Researcher: The starting design is a nanobody against a gamma-glutamylcyclotransferase family protein from Salisediminibacterium.

Nanobody: EVQLVESGGGLVQAGGSLRLSCVASGITVEDSVLAWYRQPPGNERDWVATILNRFPLPADSVKGRFTVSRDNAKNTLYLQMNSLEPEDTATYYCWDLDNLIWGQGTLVTVSS

Target: MMNELYVFVYGTLMEGESNHHLLAHAKKTEKRAATNGFLVDTGNGYPALVETGETATYGEVYQIEESDLPSLDQLEGYSGPGNLTNLYERKVQLVKGESGREYAAIVYVFQTDRGMVPIPGNDWRKRQ

Here is the predicted structure of the unmutated complex.
Amino acid sequence: MMNELYVFVYGTLMEGESNHHLLAHAKKTEKRAATNGFLVDTGNGYPALVETGETATYGEVYQIEESDLPSLDQLEGYSGPGNLTNLYERKVQLVKGESGREYAAIVYVFQTDRGMVPIPGNDWRKRQ
Amino acid sequence: EVQLVESGGGLVQAGGSLRLSCVASGITVEDSVLAWYRQPPGNERDWVATILNRFPLPADSVKGRFTVSRDNAKNTLYLQMNSLEPEDTATYYCWDLDNLIWGQGTLVTVSS
């Protein structure tokens, strides 16, 4: 068992979104947080954080256990570092919560925008 | 095969200092996300510190006393522990977040 393992989520895993059930047991430690990158709409009903760039993307922070990672990895299509079949890459980034707390949090990212449409404001909750 | 080997633990008096090492093989510490965790006797593993792009990020409980660093030439992650307290007594682990691999741990005992 582990303490202080965190994930930053910015799309369908956020509270009120379609896949949040995977984090329903997890403690939300930040209802609003930011990390480096910009958000694109994949056109498939979910966003992607593009890890390059200098803008901020907004989301939530949850405390998880190591045992939560397989289900999150499966959702995100991640099969290990450097796998060419990965949909998202799993990374760790500095995340700053609105509380002022900083996290070394797990984030699922794209390395490039792939020609996808940017989400104005870098906030999935405000996509409309 | 990814391996992490911790060393440098031992018995130290309160107020003392100790430096732990985590030697990595099968990965490059410069390109990896590595963290220190500790497990006090009878408790869960608590996060201690992570190094992000050369910046140490310590847990609040050890901020100002513990410093994480790395030596890329030796492929080694360090934890410098100063002003040790009995509450710091734990087995200290190095963790590779990319591969989900733990080291064997090194025991630190702080006597009053």
């Amino acid at each position: 068992m582990m303490n202080e393992l965190y994930v930053f989520v910015y799309g369908t895993l956020m509270e009120g979104e379609s896949n949040h059930h995977l984090l329903a047991h997890a403690k939300k430690t930040e209802k609003r947080a930011a990390t480096n990158g910009f958000l694109v709409d994949t056109g498939n009903g979910y966003p992607a954080l593009v890890e390059t760039g200098e803008t901020a993307t907004y989301g939530e922070v949850y405390q998880i256990e190591e045992s939560d990672l397989p289900s999150l990895d499966q959702l995100e299509g991640y099969s290990g570092p450097g796998n060419l079949t990965n949909l998202y890459e799993r990374k760790v980034q500095l995340v700053k919560g609105e509380s002022g707390r900083e996290y070394a949090a797990i984030v699922y990212v794209f390395q490039t925008d792939r020609g996808m449409v940017p989400i104005p404001g870098n906030d999935w909750r405000k996509r409309q | 095969e990814v391996q992490l080997v911790e060393s440098g633990g031992g018995l130290v008096q309160a107020g003392g200092s100790l430096r732990l090492s985590c030697v990595a093989s099968g990965i490059t510490v410069e390109d990896s996300v590595l963290a220190w965790y500790r497990q006090p006797p009878g408790n869960e593993r608590d996060w201690v510190a992570t190094i992000l792009n050369r910046f140490p990020l310590p847990a609040d409980s050890v901020k100002g006393r513990f410093t994480v660093s790395r030596d890329n030439a030796k492929n080694t992650l360090y934890l410098q522990m100063n002003s040790l307290e009995p509450e710091d007594t734990a087995t200290y682990y190095c963790w590779d977040l990319d591969n989900l691999i733990w080291g064997q741990g090194t025991l630190v005992t702080v006597s009053s």

How does it sit?

Modeller: All structures and binding changes here are computational predictions, not observations. Numbering is sequential along each chain, with no antibody scheme.

The binder's V33 and its CDR2 residues T50, L52 and L57 cover a largely hydrophobic patch on the target's strands: V92, L94, Y103 and A104. Framework residues hold the target's N-terminal loop, M1 to E4. In CDR3, W95 lies against target M2, L5 and E66, L97 and D98 make backbone hydrogen bonds to target R90, and L100 meets target L69.

Researcher: What do L52→V and P58→Y do in the binder's CDR2?

Modeller: The pair is predicted to be harmless, with no real gain, so neither is kept. Valine still reaches target V92 and A104 and trades L94 for Q93. Position 58 has no stable target contact either way, and binder R45 loses its backbone bond to target M1.

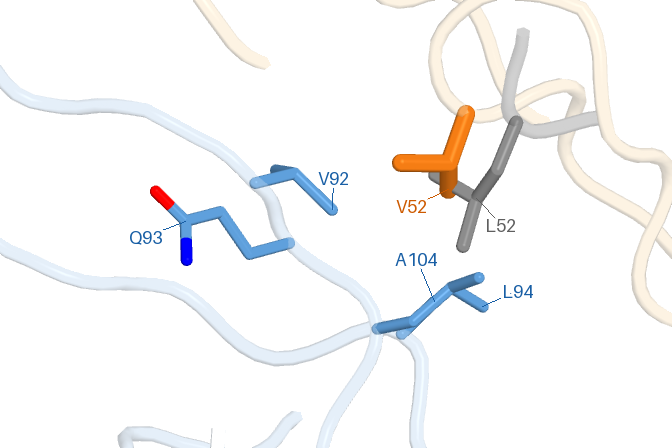
L52→V beside target V92, Q93, L94 and A104, with the old side chain gray, the new one orange and the target blue. The close-ups each come from a single predicted structure, whose polar contacts are dashed; a bond that most other predictions lack is treated as absent in the text.

Researcher: And L52→A?

Modeller: That is predicted to be harmful. Alanine keeps target V92 but loses L94 and A104, although binder L97 picks up target I106. A methyl group is probably too small to span the patch that leucine or valine covers.

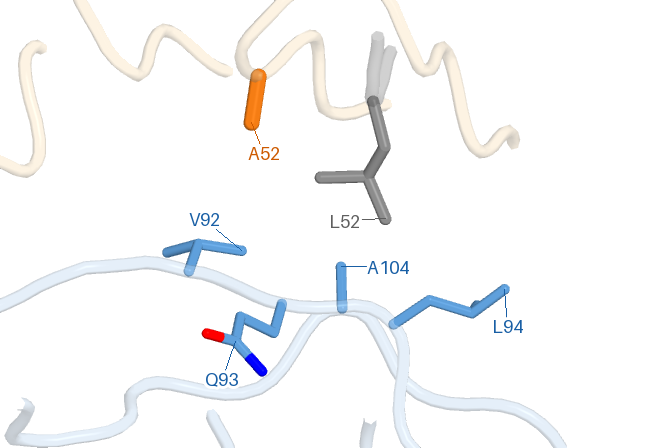
L52→A with target V92, Q93, L94 and A104.

Researcher: What about V33→F in CDR1 with W95→Y in CDR3?

Modeller: Together they are predicted to be harmful. Position 33 still touches target V92. Tyrosine keeps target M2 and hydrogen-bonds to E66 but lets go of L5, while binder T50 and L57 lose target A104 and Y103, respectively. The bulky phenylalanine may push CDR2 away, but its effect is not isolated.

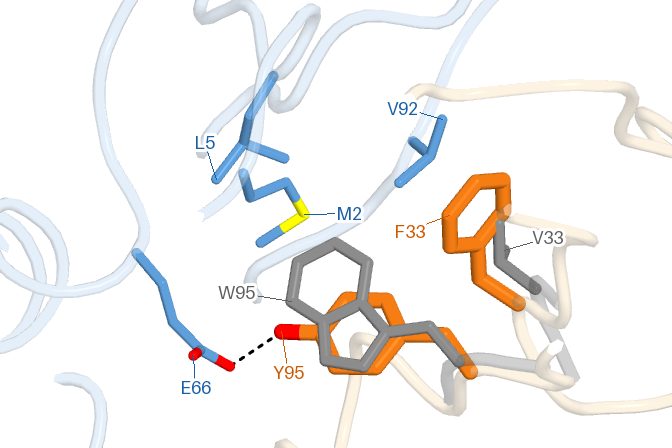
W95→Y and V33→F with target M2, L5, E66 and V92.

Researcher: How does V33→A fare?

Modeller: It is predicted to be helpful, and this mutant becomes the best design so far. Alanine retains the contact with target V92, and binder L57 now reaches target E102. A smaller side chain may let the neighbouring CDR2 settle closer.

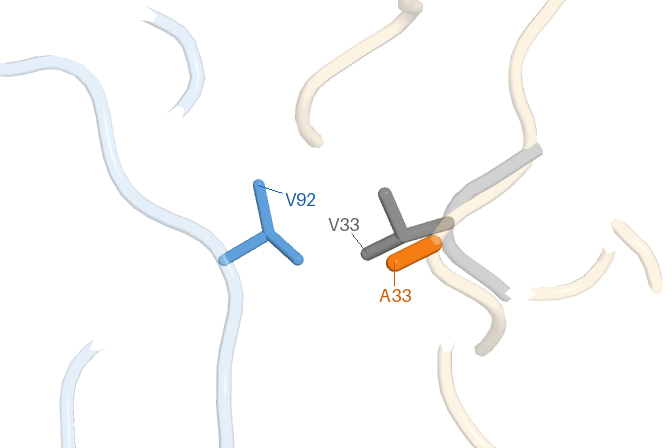
V33→A beside target V92.

Researcher: With A33 in place, what about F55→S and L57→V in CDR2?

Modeller: This mutant is predicted to be very harmful, and it has no reliable placement on the target. Binder F55 and L57 both rest on target L94 beforehand, with L57 also spanning E102, Y103 and A104. Shrinking both plausibly strips away too much hydrophobic cover.

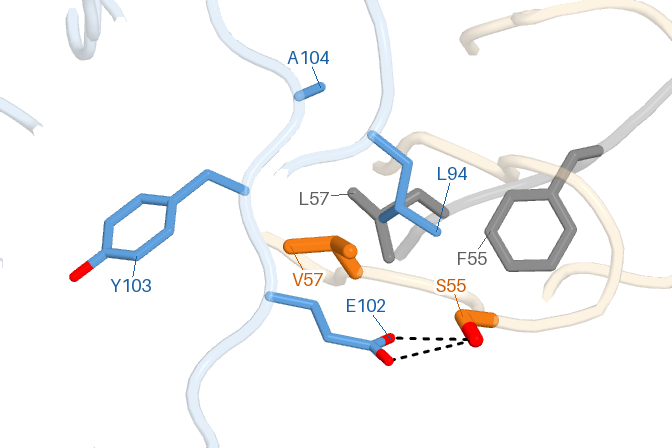
L57→V and F55→S with target L94, E102, Y103 and A104.

Researcher: And L57→I with W95→I?

Modeller: These too are predicted to be very harmful, leaving the binding arrangement uncertain. Isoleucine branches nearer the backbone than leucine, which may suit the target's strands poorly, and it offers M2, L5 and E66 much less surface than tryptophan. Either substitution could be responsible.

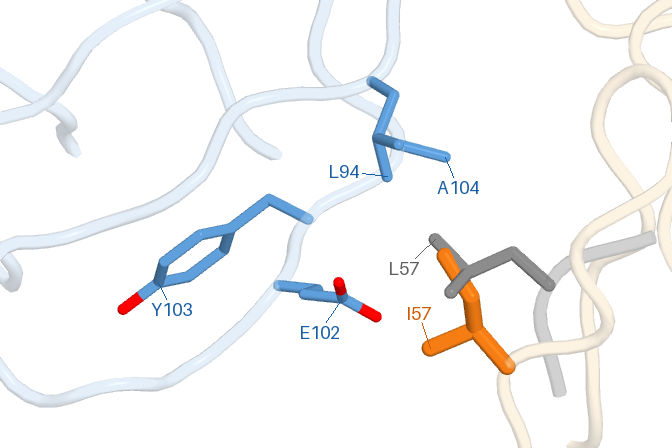
L57→I with target L94, E102, Y103 and A104.

Researcher: What does N53→E do in CDR2?

Modeller: It is predicted to be harmful. Neither side chain holds a lasting contact with the target, and the only difference is that binder N99 now touches target P81. The contacts do not explain the decline.

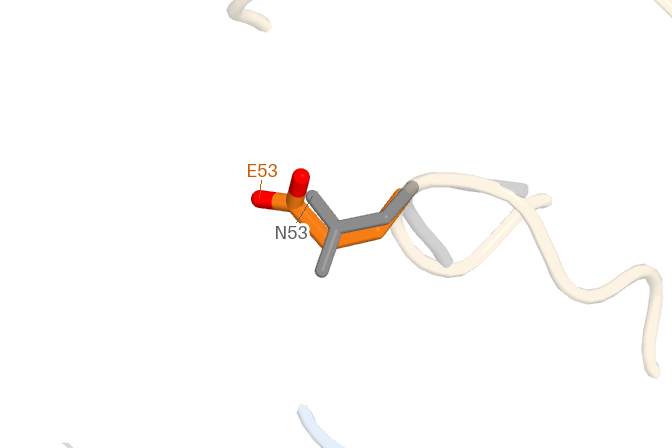
N53→E, with no target residue near enough to draw.

Researcher: And F55→K?

Modeller: Lysine here is predicted to be harmful. The ring's contact with target L94 disappears, and the new charge finds no steady partner. Binder T50 and L57 also lose target A104 and E102, respectively, and binder Y37 loses a hydrogen bond to target E4, suggesting a wider loosening.

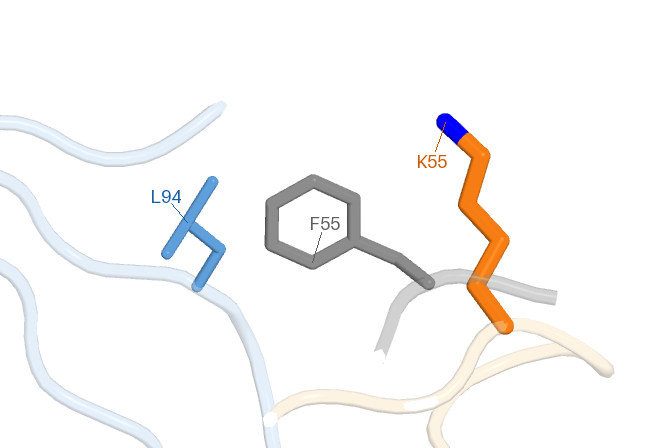
F55→K beside target L94.

Researcher: In CDR3, what about D98→L?

Modeller: The substitution is predicted to be very harmful. Leucine keeps the backbone bond to target R90 and adds packing against K91 and V92, but binder E44 leaves target M1, and binder R45 and D46 lose their hydrogen bonds to target N3. In this setting, the local gain may come at the framework's expense.

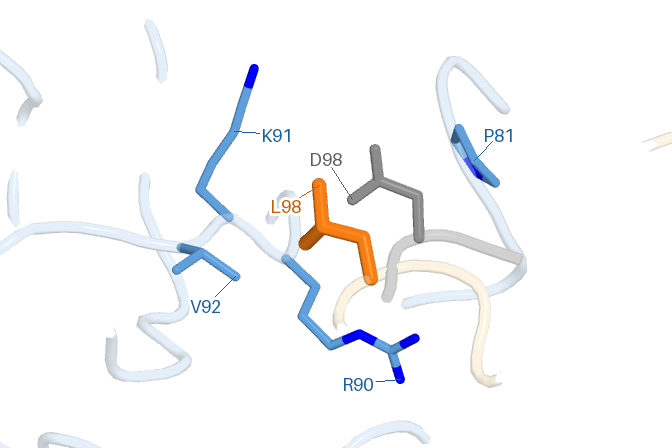
D98→L with target P81, R90, K91 and V92.

Researcher: What happens with F55→W and L57→I?

Modeller: The combination is predicted to be very harmful, and no trustworthy pose emerges. Both residues stay hydrophobic, so the target surface around L94 and Y103 seems to demand a particular shape as well. Which substitution matters more is unclear.

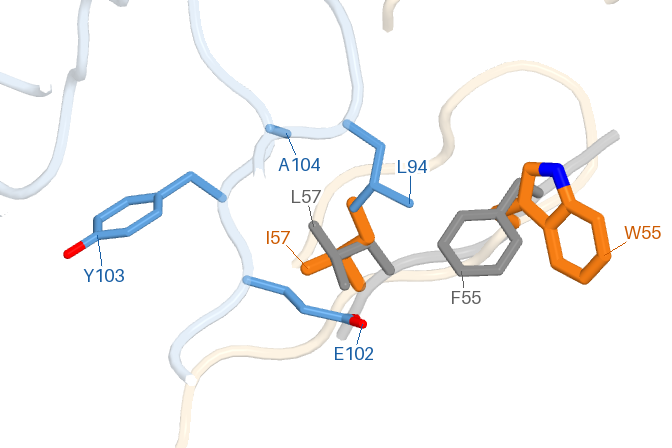
L57→I and F55→W with target L94, E102, Y103 and A104.

Researcher: And L52→H with L100→G?

Modeller: They are predicted to be very harmful, and the binder cannot be placed with confidence. Histidine brings a polar ring to where leucine meets target V92, L94 and A104, while glycine removes the side chain resting on target L69. Both could weaken hydrophobic packing.

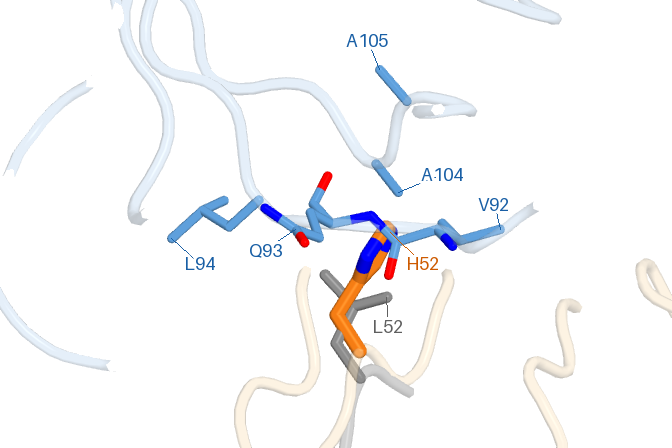
L52→H laid onto the earlier design's pose, with target V92, Q93, L94, A104 and A105.

Researcher: What if L52→V, N53→E and D98→L come together?

Modeller: The trio is predicted to be helpful and joins A33 in the best design so far. Valine touches target V92, Q93, L94 and A104, and glutamate now hydrogen-bonds to the backbone of L94. Leucine lies along target R90, K91 and V92, keeping its backbone bond.

Separately, N53→E and D98→L each set the design back. Perhaps the shorter valine lets glutamate reach the strand, though no mutant isolates that. Binder R45 and D46 again lose their bonds to target N3, so that loss is not decisive by itself.

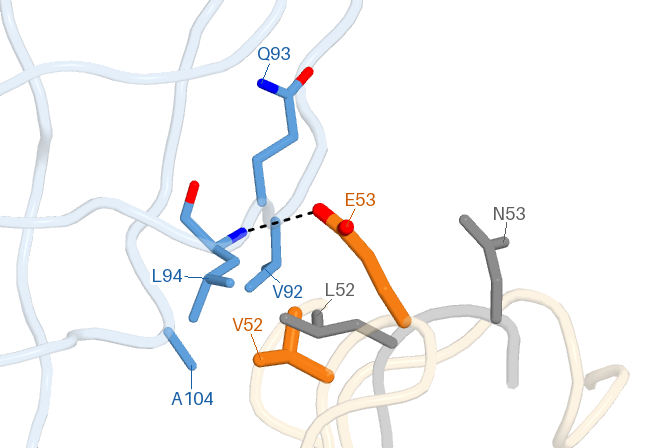
L52→V and N53→E with target V92, Q93, L94 and A104.

Researcher: From there, what about F55→K with L97→F in CDR3?

Modeller: This pair is predicted to be helpful, and both are carried forward. Lysine gives up target L94 but this time forms a salt bridge with E102. Binder L97 by now only grazes target L5 and A104, whereas phenylalanine settles against L5, V92 and I106 and makes a backbone bond to R90. A paired charge and fuller hydrophobic packing may both contribute.

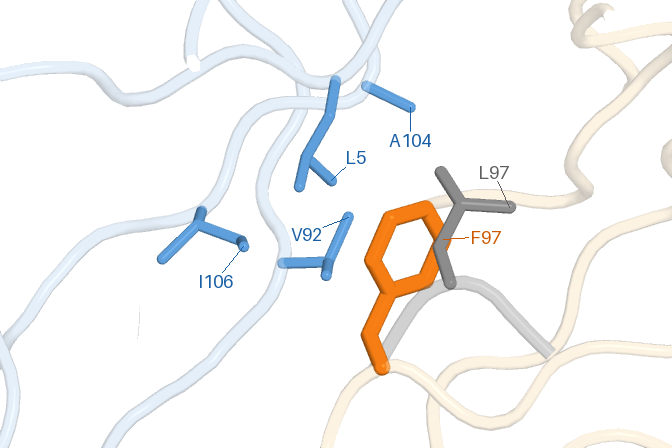
L97→F with target L5, V92, A104 and I106.

Researcher: How about K55→R with W95→V?

Modeller: That mutant is predicted to be harmful. Arginine preserves the salt bridge to target E102 and adds contact with L94, but valine hardly reaches target M2, where tryptophan covers M2 and E66. Losing the ring looks the likelier cause, although framework contacts also shift.

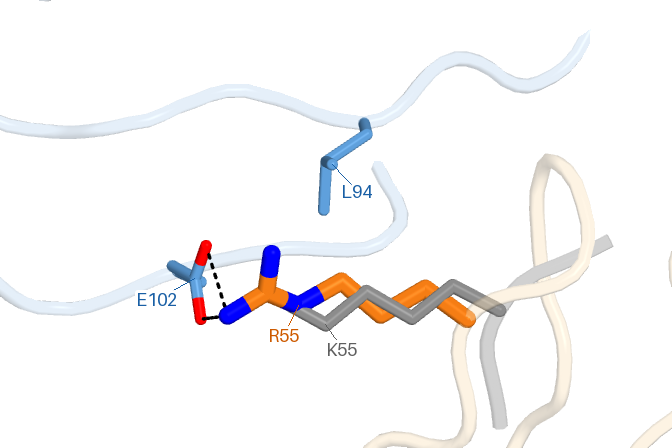
K55→R with target L94 and E102.

Researcher: And T50→V, E53→L and L57→F, all in CDR2?

Modeller: The set is predicted to be very harmful, with no dependable pose. Leucine's side chain cannot replace glutamate's hydrogen bond to target L94, valine removes a hydroxyl near target A104, and phenylalanine may crowd target E102 to A104. Their effects cannot be separated.

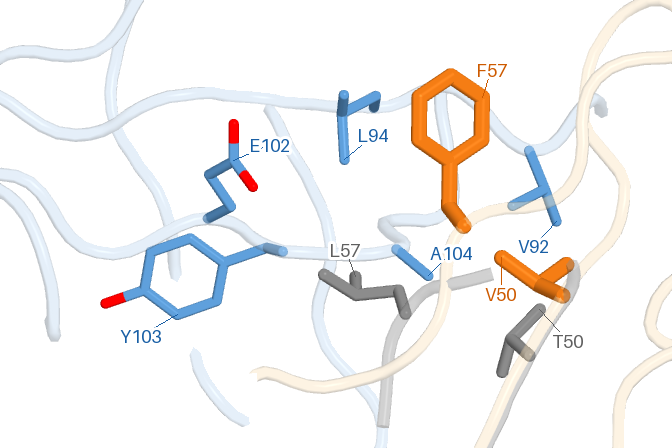
L57→F and T50→V with target V92, L94, E102, Y103 and A104.

Researcher: What do F97→M and L100→H do?

Modeller: They are predicted to be very harmful. Methionine keeps target L5 and V92 but swaps I106 for A104, and the backbone bond to R90 goes. Histidine keeps target L69 and gains L5 and E66, yet also leaves R90. A weaker hold on that arginine, plus lost framework contacts with target M1 to N3, may explain the drop.

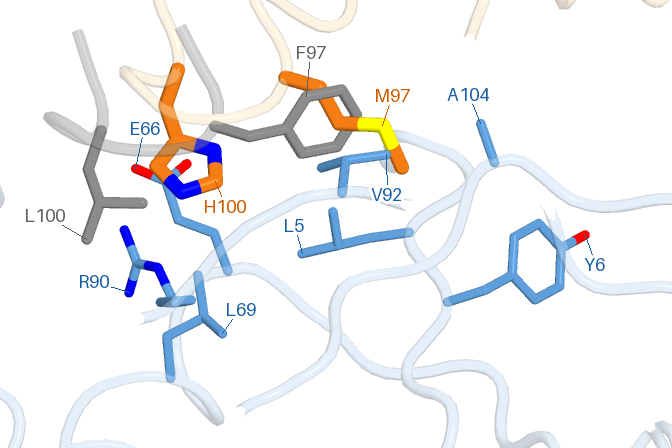
F97→M and L100→H with target residues including L5, E66, L69, R90 and V92.

Researcher: And E53→M, F97→T and L98→V?

Modeller: Together these are predicted to be very harmful, and where the binder sits becomes unclear. Methionine is a poor stand-in for glutamate's hydrogen bond, and threonine lacks the ring covering target L5, V92 and I106. Valine might also disturb the backbone bonds that binder L98 makes to target Y78 and R90.

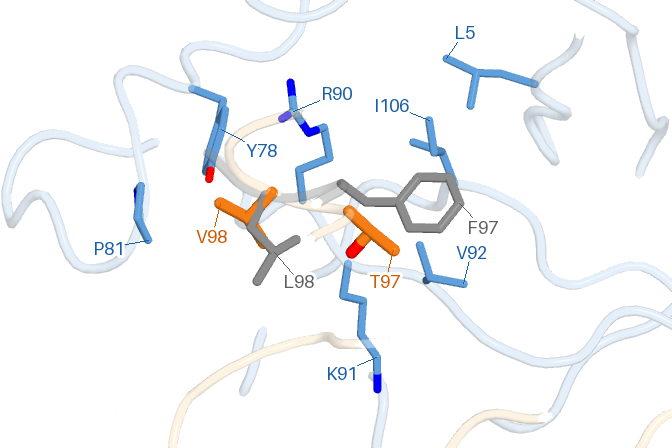
F97→T and L98→V with target residues including L5, Y78, R90, V92 and I106.

Researcher: What about W95→F with L100→I?

Modeller: The pair is predicted to be helpful, and both are kept. Phenylalanine stays on target M2 but releases E66, which isoleucine picks up alongside L69 and R90. Binder L98 also gains packing against target P81, R90 and K91, so CDR3 as a whole may be seated more snugly.

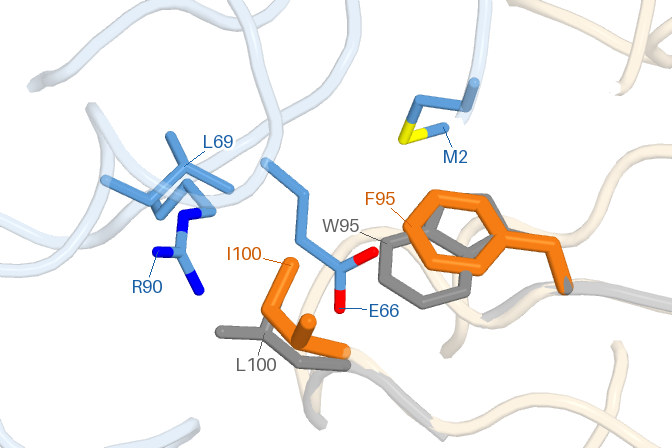
L100→I and W95→F with target M2, E66, L69 and R90.

Researcher: Which design is best overall?

Modeller: That last mutant, carrying V33→A, L52→V, N53→E, F55→K, W95→F, L97→F, D98→L and L100→I. It is predicted to be far better than the start, with a confidently modelled interface.

Its sequence: EVQLVESGGGLVQAGGSLRLSCVASGITVEDSALAWYRQPPGNERDWVATIVERKPLPADSVKGRFTVSRDNAKNTLYLQMNSLEPEDTATYYCFDFLNIIWGQGTLVTVSS

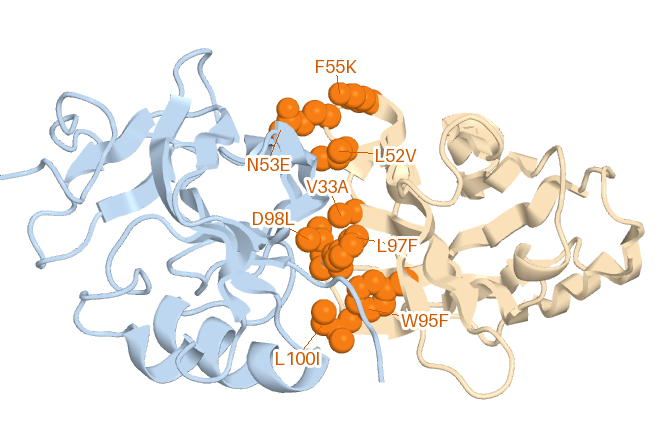
The whole final complex, with the target pale blue, the binder pale orange and the side chains that differ from the start as orange spheres.

Researcher: So what does this target want from a binder?

Modeller: The predictions favor closely fitted hydrophobic cover over target V92, L94 and A104: a small residue at binder position 33, valine or leucine at 52, and leucine at 57. At the patch's edge they favor binder E53 bonding to the backbone of target L94, and binder K55 pairing with target E102. In CDR3 they favor phenylalanine at 95 against target M2, phenylalanine at 97 against target L5, V92 and I106, and aliphatic residues at 98 and 100 around target R90, with the backbone bonds to it intact. The framework holds the target's N-terminal loop.

They argue against alanine at 52, charges at 53 or 55 that lack a partner, and, less certainly because other substitutions came along, replacing binder L57 or removing the rings at 95 and 97. Context matters too: N53→E, F55→K and D98→L are each predicted to be harmful alone, yet all belong to the best design.